Student: How does a small protein grip a site where exposed strand backbone and greasy side chains lie among charged ones? The target is Notchless protein 1.

Target sequence: MIASASFDKSVRLWDGVTGKFICALRGHVADVYMVSWSADSRMLVSGSKDSTVKVWDAGKRKLKEDLPGHADEVFAVDWSGDGARVVSAGRDKVVKIWKQ

Starting minibinder: GFSEEKIKKMFKEFESSDDKKYKFKISIEDNNGNKLEKSVELTLKQLLALLVIILEFLQKSDDFVSVTIEFDPDSSEEKFIIAMALMRIFRAIS

Backbone model:
């Protein structure tokens, strides 16, 4: 399964073998700039122009957690190697590390 | 995931700019709302070393911790480089 950030305010999921569209994860209210898979491929994190960081359960295709985010656009997100923490970087000149 | 090669590459990038110091404000908040906040002036190499220590300590703690690193805005292009370097380090250490 492949995930992409979209300017349509969604994280899009695609079949990794066929390349076919599966679904759009909605909840962001502006462009999604970056998405990243957890190491176990069960969770996604997304960062958006709406200044929020969201965590998604890919298997359930649902929002799991809405993190407080930043004072400005979030341009980068990632997971720790063990999936226990999330890091985000914003245009507010701040890097934040979040416990999952 | 630990990635020794990614960490080594980041140290190499910092060697080319390691004499310039930047002002950072580092805040750590626990699950009880207690906040530790320090302003420091460090090279990128020194910041990297400090973050390795902080993140290793935080790996051993069950307390919820929010860590915030605020940059000095003297160089707009370097803010993205610093942020991306910190993101790479975070992934490699944890």
């Amino acid at each position: 399964m492949i995930a992409s950030a979209s300017f349509d305010k969604s994280v899009r999921l695609w079949d990794g073998v066929t390349g076919k569209f599966i679904c759009a994860l909605r909840g962001h209210v502006a462009d999604v700039y970056m998405v990243s898979w957890s190491a176990d491929s069960r969770m996604l994190v997304s960062g958006s122009k709406d200044s929020t960081v969201k965590v998604w359960d890919a298997g359930k295709r649902k929002l799991k957690e809405d993190l407080p985010g930043h004072a400005d656009e979030v341009f980068a997100v990632d997971w720790s190697g063990d999936g226990a923490r999330v890091v985000s970087a914003g245009r507010d000149k701040v890097v934040k590390i979040w416990k999952q | 995931g630990f990635s020794e090669e990614k960490i080594k590459k980041m140290f190499k990038e910092f060697e080319s700019s390691d004499d310039k110091k930047y002002k950072f404000k580092i805040s750590i908040e626990d699950n009880n709302g207690n906040k530790l906040e320090k302003s420091v002036e460090l090279t990128l190499k020194q910041l990297l070393a400090l973050l390795v220590i902080i993140l290793e300590f935080l790996q051993k703690s069950d307390d919820f911790v929010s860590v915030t690193i605020e940059f000095d805005p003297d160089s707009s292009e370097e803010k993205f480089i610093i942020a991306m370097a910190l993101m790479r380090i975070f992934r490699a250490i944890s």

Tutor: This binder pairs its strand 3 with a target strand and lays helices 2 and 3 alongside. Every structure and outcome here is computed, not measured. I label target residues as such, and all others are the binder's. Each variant builds on the reference, the best design so far.

Student: In strand 3, Val67 pairs with and packs against target Ile97, while Glu70 touches target Val94. Would Val67→Ala + Glu70→Lys be a step backward?

Tutor: No, the prediction is more like standing still, so the reference stays. Lys70 still touches target Val94. Ala67 loses the packing but keeps the backbone hydrogen bond, which may matter more.

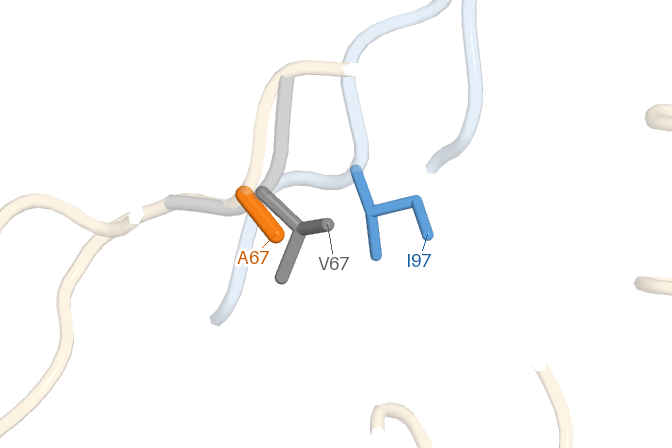
Val67→Ala beside target Ile97, with the old side chain gray, the new one orange and the target blue. Dashes in these pictures mark polar contacts in a single prediction; the text goes by what most predictions agree on, which may be fewer bonds.

Student: Phe80 in helix 3 rests on target Phe75, and terminal Ser94 on target Ser80. With only Phe80→Ile + Ser94→Thr, would binding remain the same?

Tutor: Yes, predicted binding is about the same, and neither change is kept. Thr94 retains its contact, while Ile80 finds no steady partner, a loss that seems tolerable here.

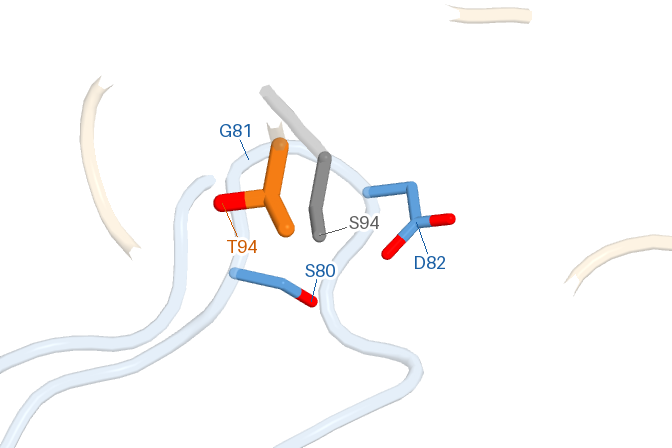
Ser94→Thr near target Ser80, Gly81 and Asp82.

Student: What's the likely effect of Phe80→Tyr, at that same contact with target Phe75?

Tutor: Likely a gain in binding, and this becomes the reference. The ring still packs there and adds a hydrogen bond to target Arg91, so the new hydroxyl probably explains the gain.

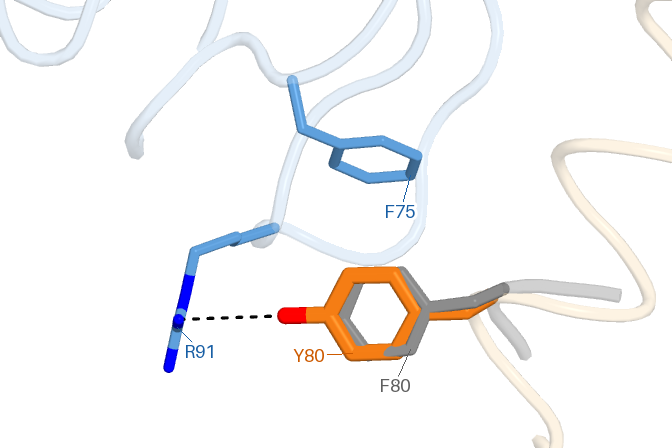
Phe80→Tyr with target Phe75 and Arg91.

Student: Tyr80 holds those contacts, and the binder's own Arg91, in helix 3, forms a salt bridge with target Asp78. Is binding preserved, improved or reduced following Tyr80→Phe + Arg91→His?

Tutor: Reduced, in the prediction. Phe80 lacks the bond to target Arg91, and His91 offers target Asp78 a hydrogen bond instead of a salt bridge. Either loss could be responsible.

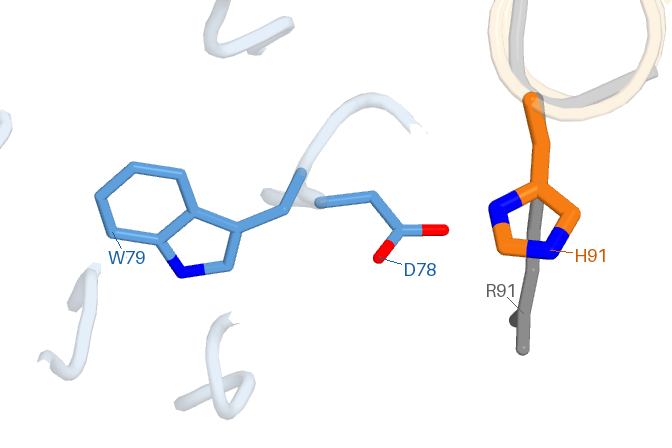
Arg91→His near target Asp78 and Trp79.

Student: Leu55 in helix 2 lies against target Ile97, and Arg91 pairs with target Asp78. Briefly: Leu55→Arg + Arg91→Tyr and binding?

Tutor: They are predicted to impair it, and the binder cannot be placed reliably. Putting charge at a greasy contact or removing it from a salt bridge could each hurt.

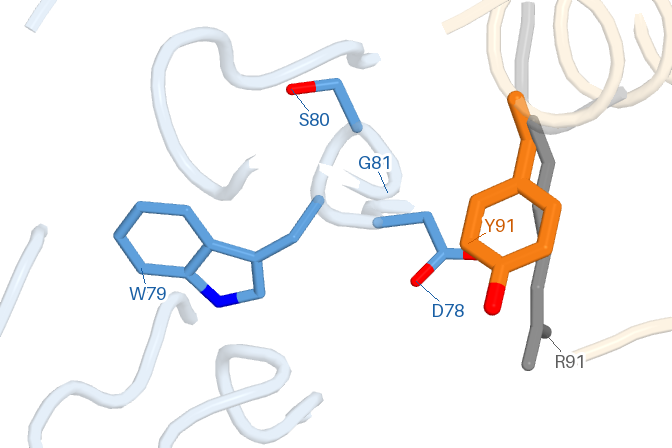
Arg91→Tyr with target Asp78, Trp79 and Ser80.

Student: Gln59 in helix 2 grazes target Arg85, and Thr68 in strand 3 touches target Lys96. Would Gln59→Arg + Thr68→Asp be a step backward?

Tutor: No, computed binding stands roughly still, as does the reference. Arg59 remains marginal, while Asp68 gains a salt bridge to target Lys96. Perhaps competing water makes that pair worth little.

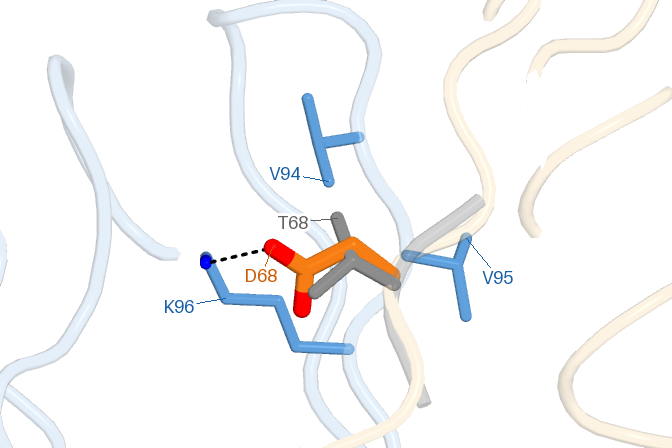
Thr68→Asp beside target Val94, Val95 and Lys96.

Student: Gln59 still skims target Arg85, and Glu70 meets target Val94. If Gln59→Met + Glu70→Leu were the only difference, would binding remain the same?

Tutor: No, it is expected to decrease. Met59 packs against target Arg85, and Leu70 against target Lys93 and Val94, but Pro73 leaves target Lys93. These charged surroundings may favor polar side chains over extra grease.

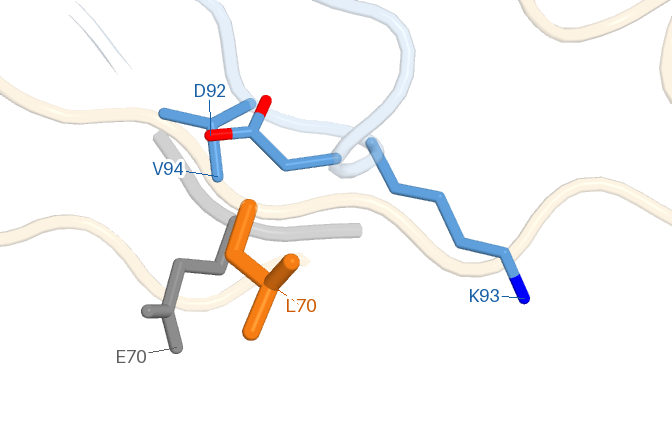
Glu70→Leu near target Asp92, Lys93 and Val94.

Student: Loop residue Pro73 leans on target Lys93, and Tyr80 engages target Phe75 and Arg91. What's the likely effect of Pro73→Gln + Tyr80→Arg?

Tutor: Likely a loss. Gln73 hardly reaches target Lys93, and Arg80 touches target Phe75 without tyrosine's hydrogen bond. That missing bond or a looser loop could contribute.

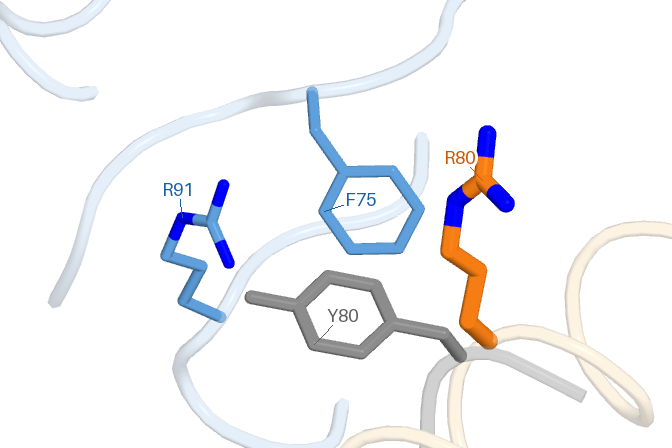
Tyr80→Arg with target Phe75 and Arg91.

Student: Phe71 in strand 3 pairs with the backbone of target Lys93 and packs against target Lys93 and Val94. Is binding preserved, improved or reduced following Phe71→Met?

Tutor: Reduced, as modelled. Met71 keeps those contacts, although Pro73 loses its own. The rigid ring may brace this corner better than a flexible chain.

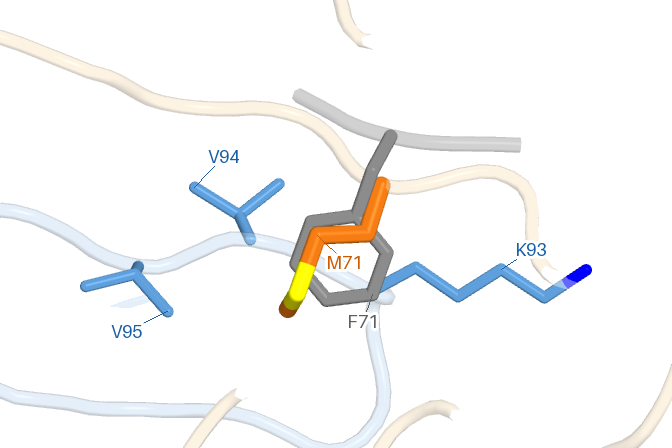
Phe71→Met beside target Lys93, Val94 and Val95.

Student: Ile69, midway along strand 3, shares a backbone hydrogen bond with target Val95. Briefly: Ile69→Leu and binding?

Tutor: It impairs predicted binding and leaves the arrangement uncertain. Isoleucine branches next to the backbone, which favors strands, so leucine may support the pairing less well.

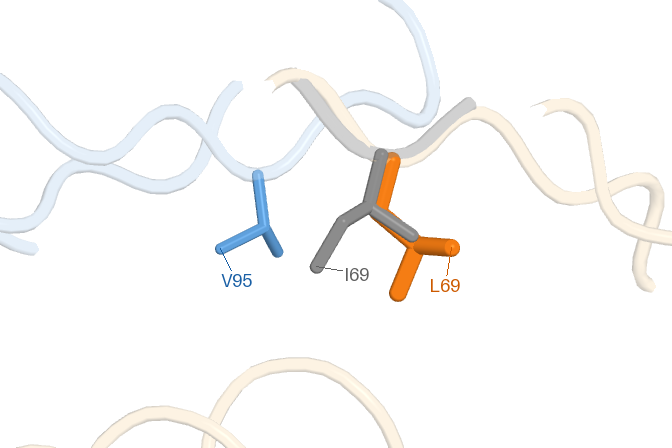
Ile69→Leu opposite target Val95.

Student: Ala83 in helix 3 touches target Phe75. Would Ala83→Val be a step backward?

Tutor: No, more like standing still in the prediction, so alanine stays. Val83 also reaches target Ala89, but Tyr80 comes off target Phe75. Gains and losses may cancel.

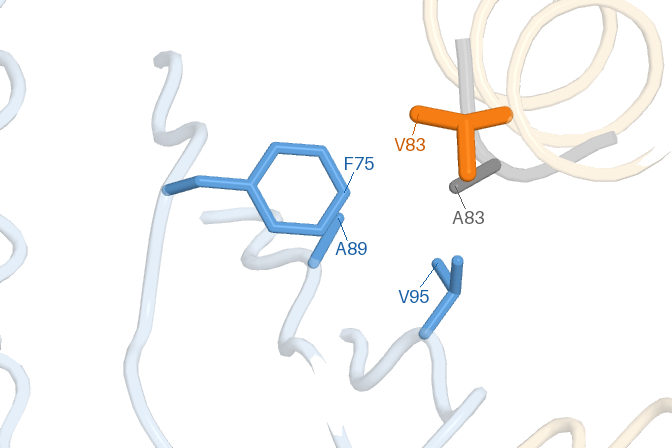
Ala83→Val among target Phe75, Ala89 and Val95.

Student: Back to Tyr80, against target Phe75 and Arg91. With Tyr80→Arg alone, would binding remain the same?

Tutor: No, computed binding decreases. The packing and hydrogen bond disappear, and a positive charge sits near target Arg91, which probably repels it.

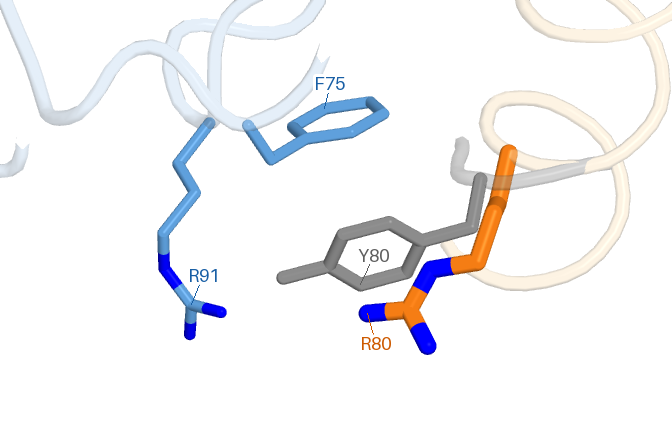
Tyr80→Arg beside target Phe75 and Arg91.

Student: Ile69 pairs with target Val95, while Met87 in helix 3 nestles among target Ala76, Val77, Val87, Ser88 and Ala89. What's the likely effect of Ile69→Phe + Met87→Trp?

Tutor: Likely a large loss, with no dependable placement of the binder. The bulky rings may not fit, though neither can be blamed separately.

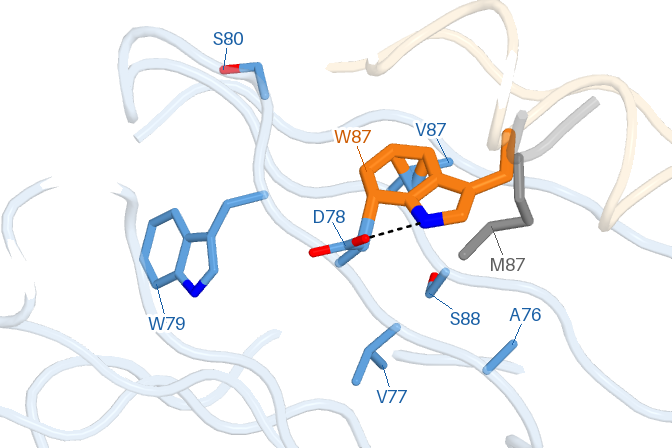
Met87→Trp near target Ala76, Val77, Val87 and Ser88.

Student: Ser76 in helix 3 has no steady partner, and Ser94 touches target Ser80. Is binding preserved, improved or reduced following Ser76→Glu + Ser94→Asn?

Tutor: Improved, by prediction, and both join Tyr80 in the reference. Glu76 just brushes target Arg91, and Asn94 stays against target Ser80. Charge attraction may help, but the contacts explain little.

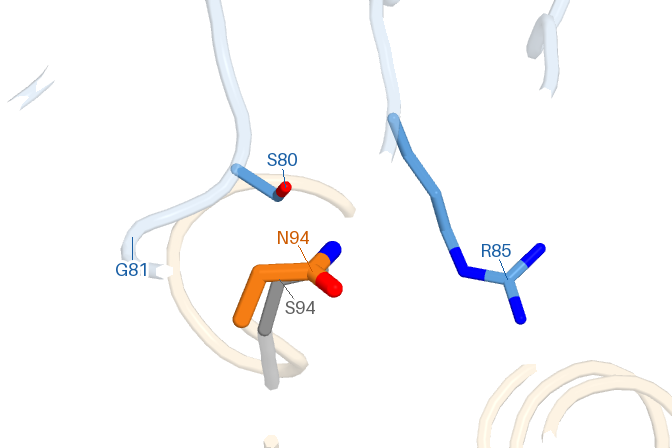
Ser94→Asn with target Ser80, Gly81 and Arg85.

Student: Glu76 now borders target Arg91, and Met87 covers its nonpolar patch. Briefly: Glu76→Gln + Met87→Leu and binding?

Tutor: They greatly impair modelled binding. Gln76 has no steady contact, and Leu87 keeps target Ala76 and Val87 but loses target Val77 and Ala89. Shorter reach plausibly hurts, as may the lost charge.

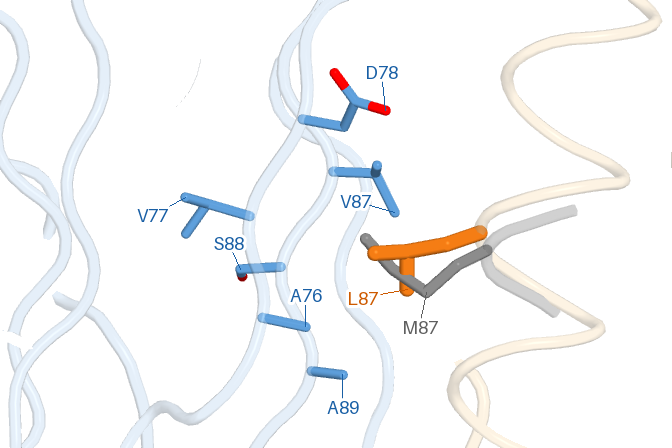
Met87→Leu among target Ala76, Val77, Val87 and Ala89.

Student: In helix 2, Leu58 and Gln59 only skim target Arg85, with Gln59 also grazing target Asp82. Would Leu58→Met + Gln59→Asp be a step backward?

Tutor: No, a predicted step forward, and both enter the reference. Asp59 forms a salt bridge with target Arg85, and the Met58 backbone hydrogen-bonds to target Lys99. These seem to outweigh Asp62 losing its bridge to that lysine.

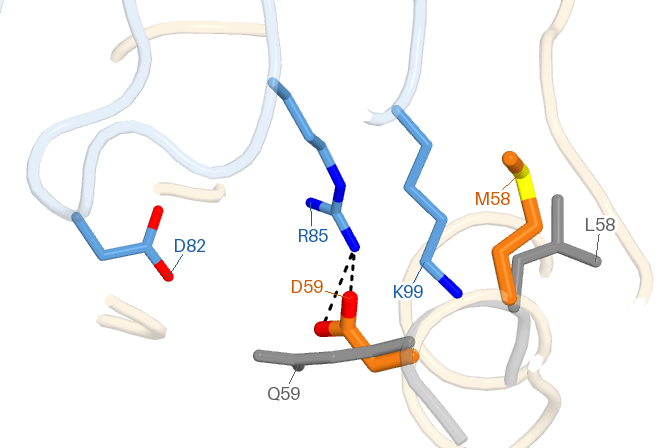
Leu58→Met + Gln59→Asp near target Asp82, Arg85 and Lys99.

Student: Loop residue Asp62 now scarcely meets target Lys99, and Arg91 still pairs with target Asp78. With Asp62→Pro + Arg91→Lys, would binding remain the same?

Tutor: No, it is expected to increase, and the reference takes both. Lys91 keeps the salt bridge, packs against target Asp78 and hydrogen-bonds to the backbone of target Trp79. Pro62 makes little contact but may stiffen the loop, so either change could help.

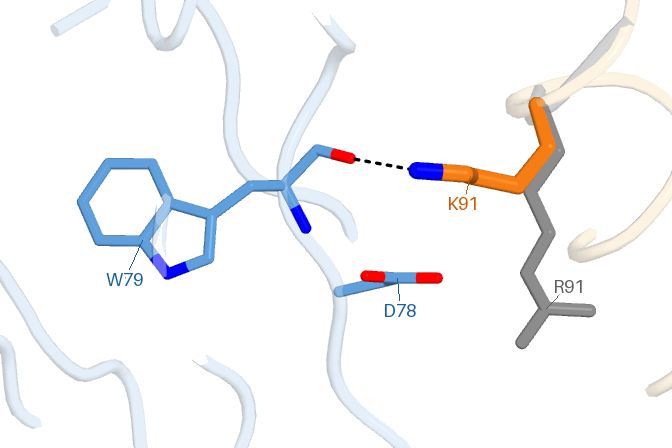
Arg91→Lys beside target Asp78 and Trp79.

Student: Phe71 and Pro73 both rest on target Lys93. What's the likely effect of Phe71→Met + Pro73→Val?

Tutor: Likely a large loss. Met71 keeps its contacts and Val73 makes a backbone hydrogen bond to target Lys93, yet Met87 loses target Ala89 and Asn94 loses a backbone bond to target Gly81. A more flexible corner may let helix 3 shift.

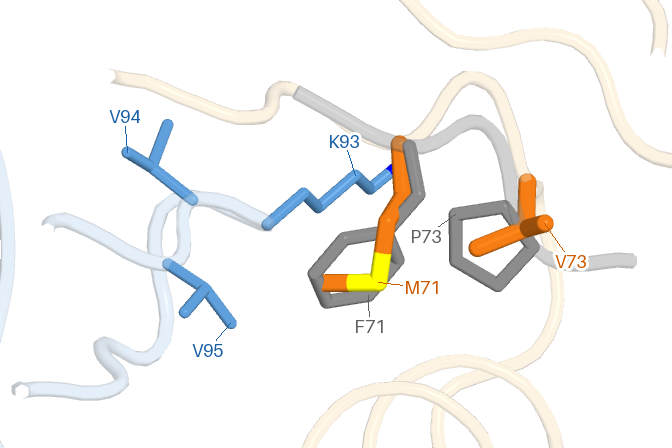
Phe71→Met + Pro73→Val with target Lys93, Val94 and Val95.

Student: Which design comes out best overall?

Tutor: The one carrying Leu58→Met + Gln59→Asp + Asp62→Pro + Ser76→Glu + Phe80→Tyr + Arg91→Lys + Ser94→Asn. It is predicted to bind far better than the start, with a confidently modelled interface.

Its sequence: GFSEEKIKKMFKEFESSDDKKYKFKISIEDNNGNKLEKSVELTLKQLLALLVIILEFMDKSPDFVSVTIEFDPDSEEEKYIIAMALMRIFKAIN

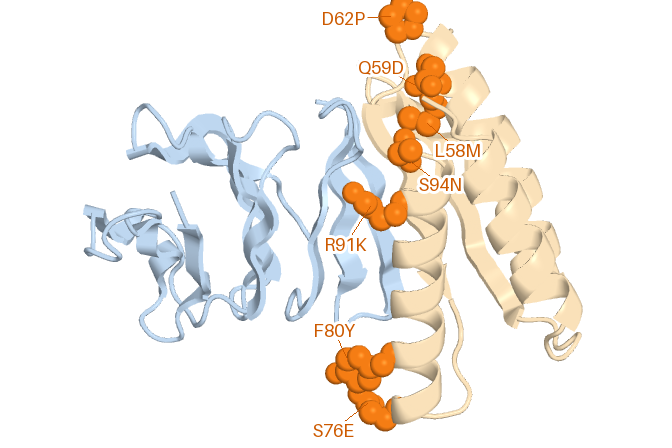
The final complex, with the target pale blue, the binder pale orange and side chains that differ from the start as orange spheres.

Student: So what does this target want from a binder?

Tutor: The predictions favor a strand whose positions 65, 67, 69 and 71 pair with target Lys99, Ile97, Val95 and Lys93, keeping branched Ile69, aromatic Phe71 and the nearby Pro73. Nonpolar packing comes from Leu55, a small residue at 83, Leu86, the long, flexible Met87 and Phe90, although Leu86 and Phe90 are untested.

Around that core they favor complementary charges, with Asp59 facing target Arg85 and Lys91 facing target Asp78. Tyrosine is preferred at 80, against target Phe75, though its hydrogen bond is not evident in the final complex. They disfavor a positive charge beside target Arg91, leucine at 69, methionine at 71, and the combinations that reshape Met87, remove the charge at 91 or make 59 and 70 greasy.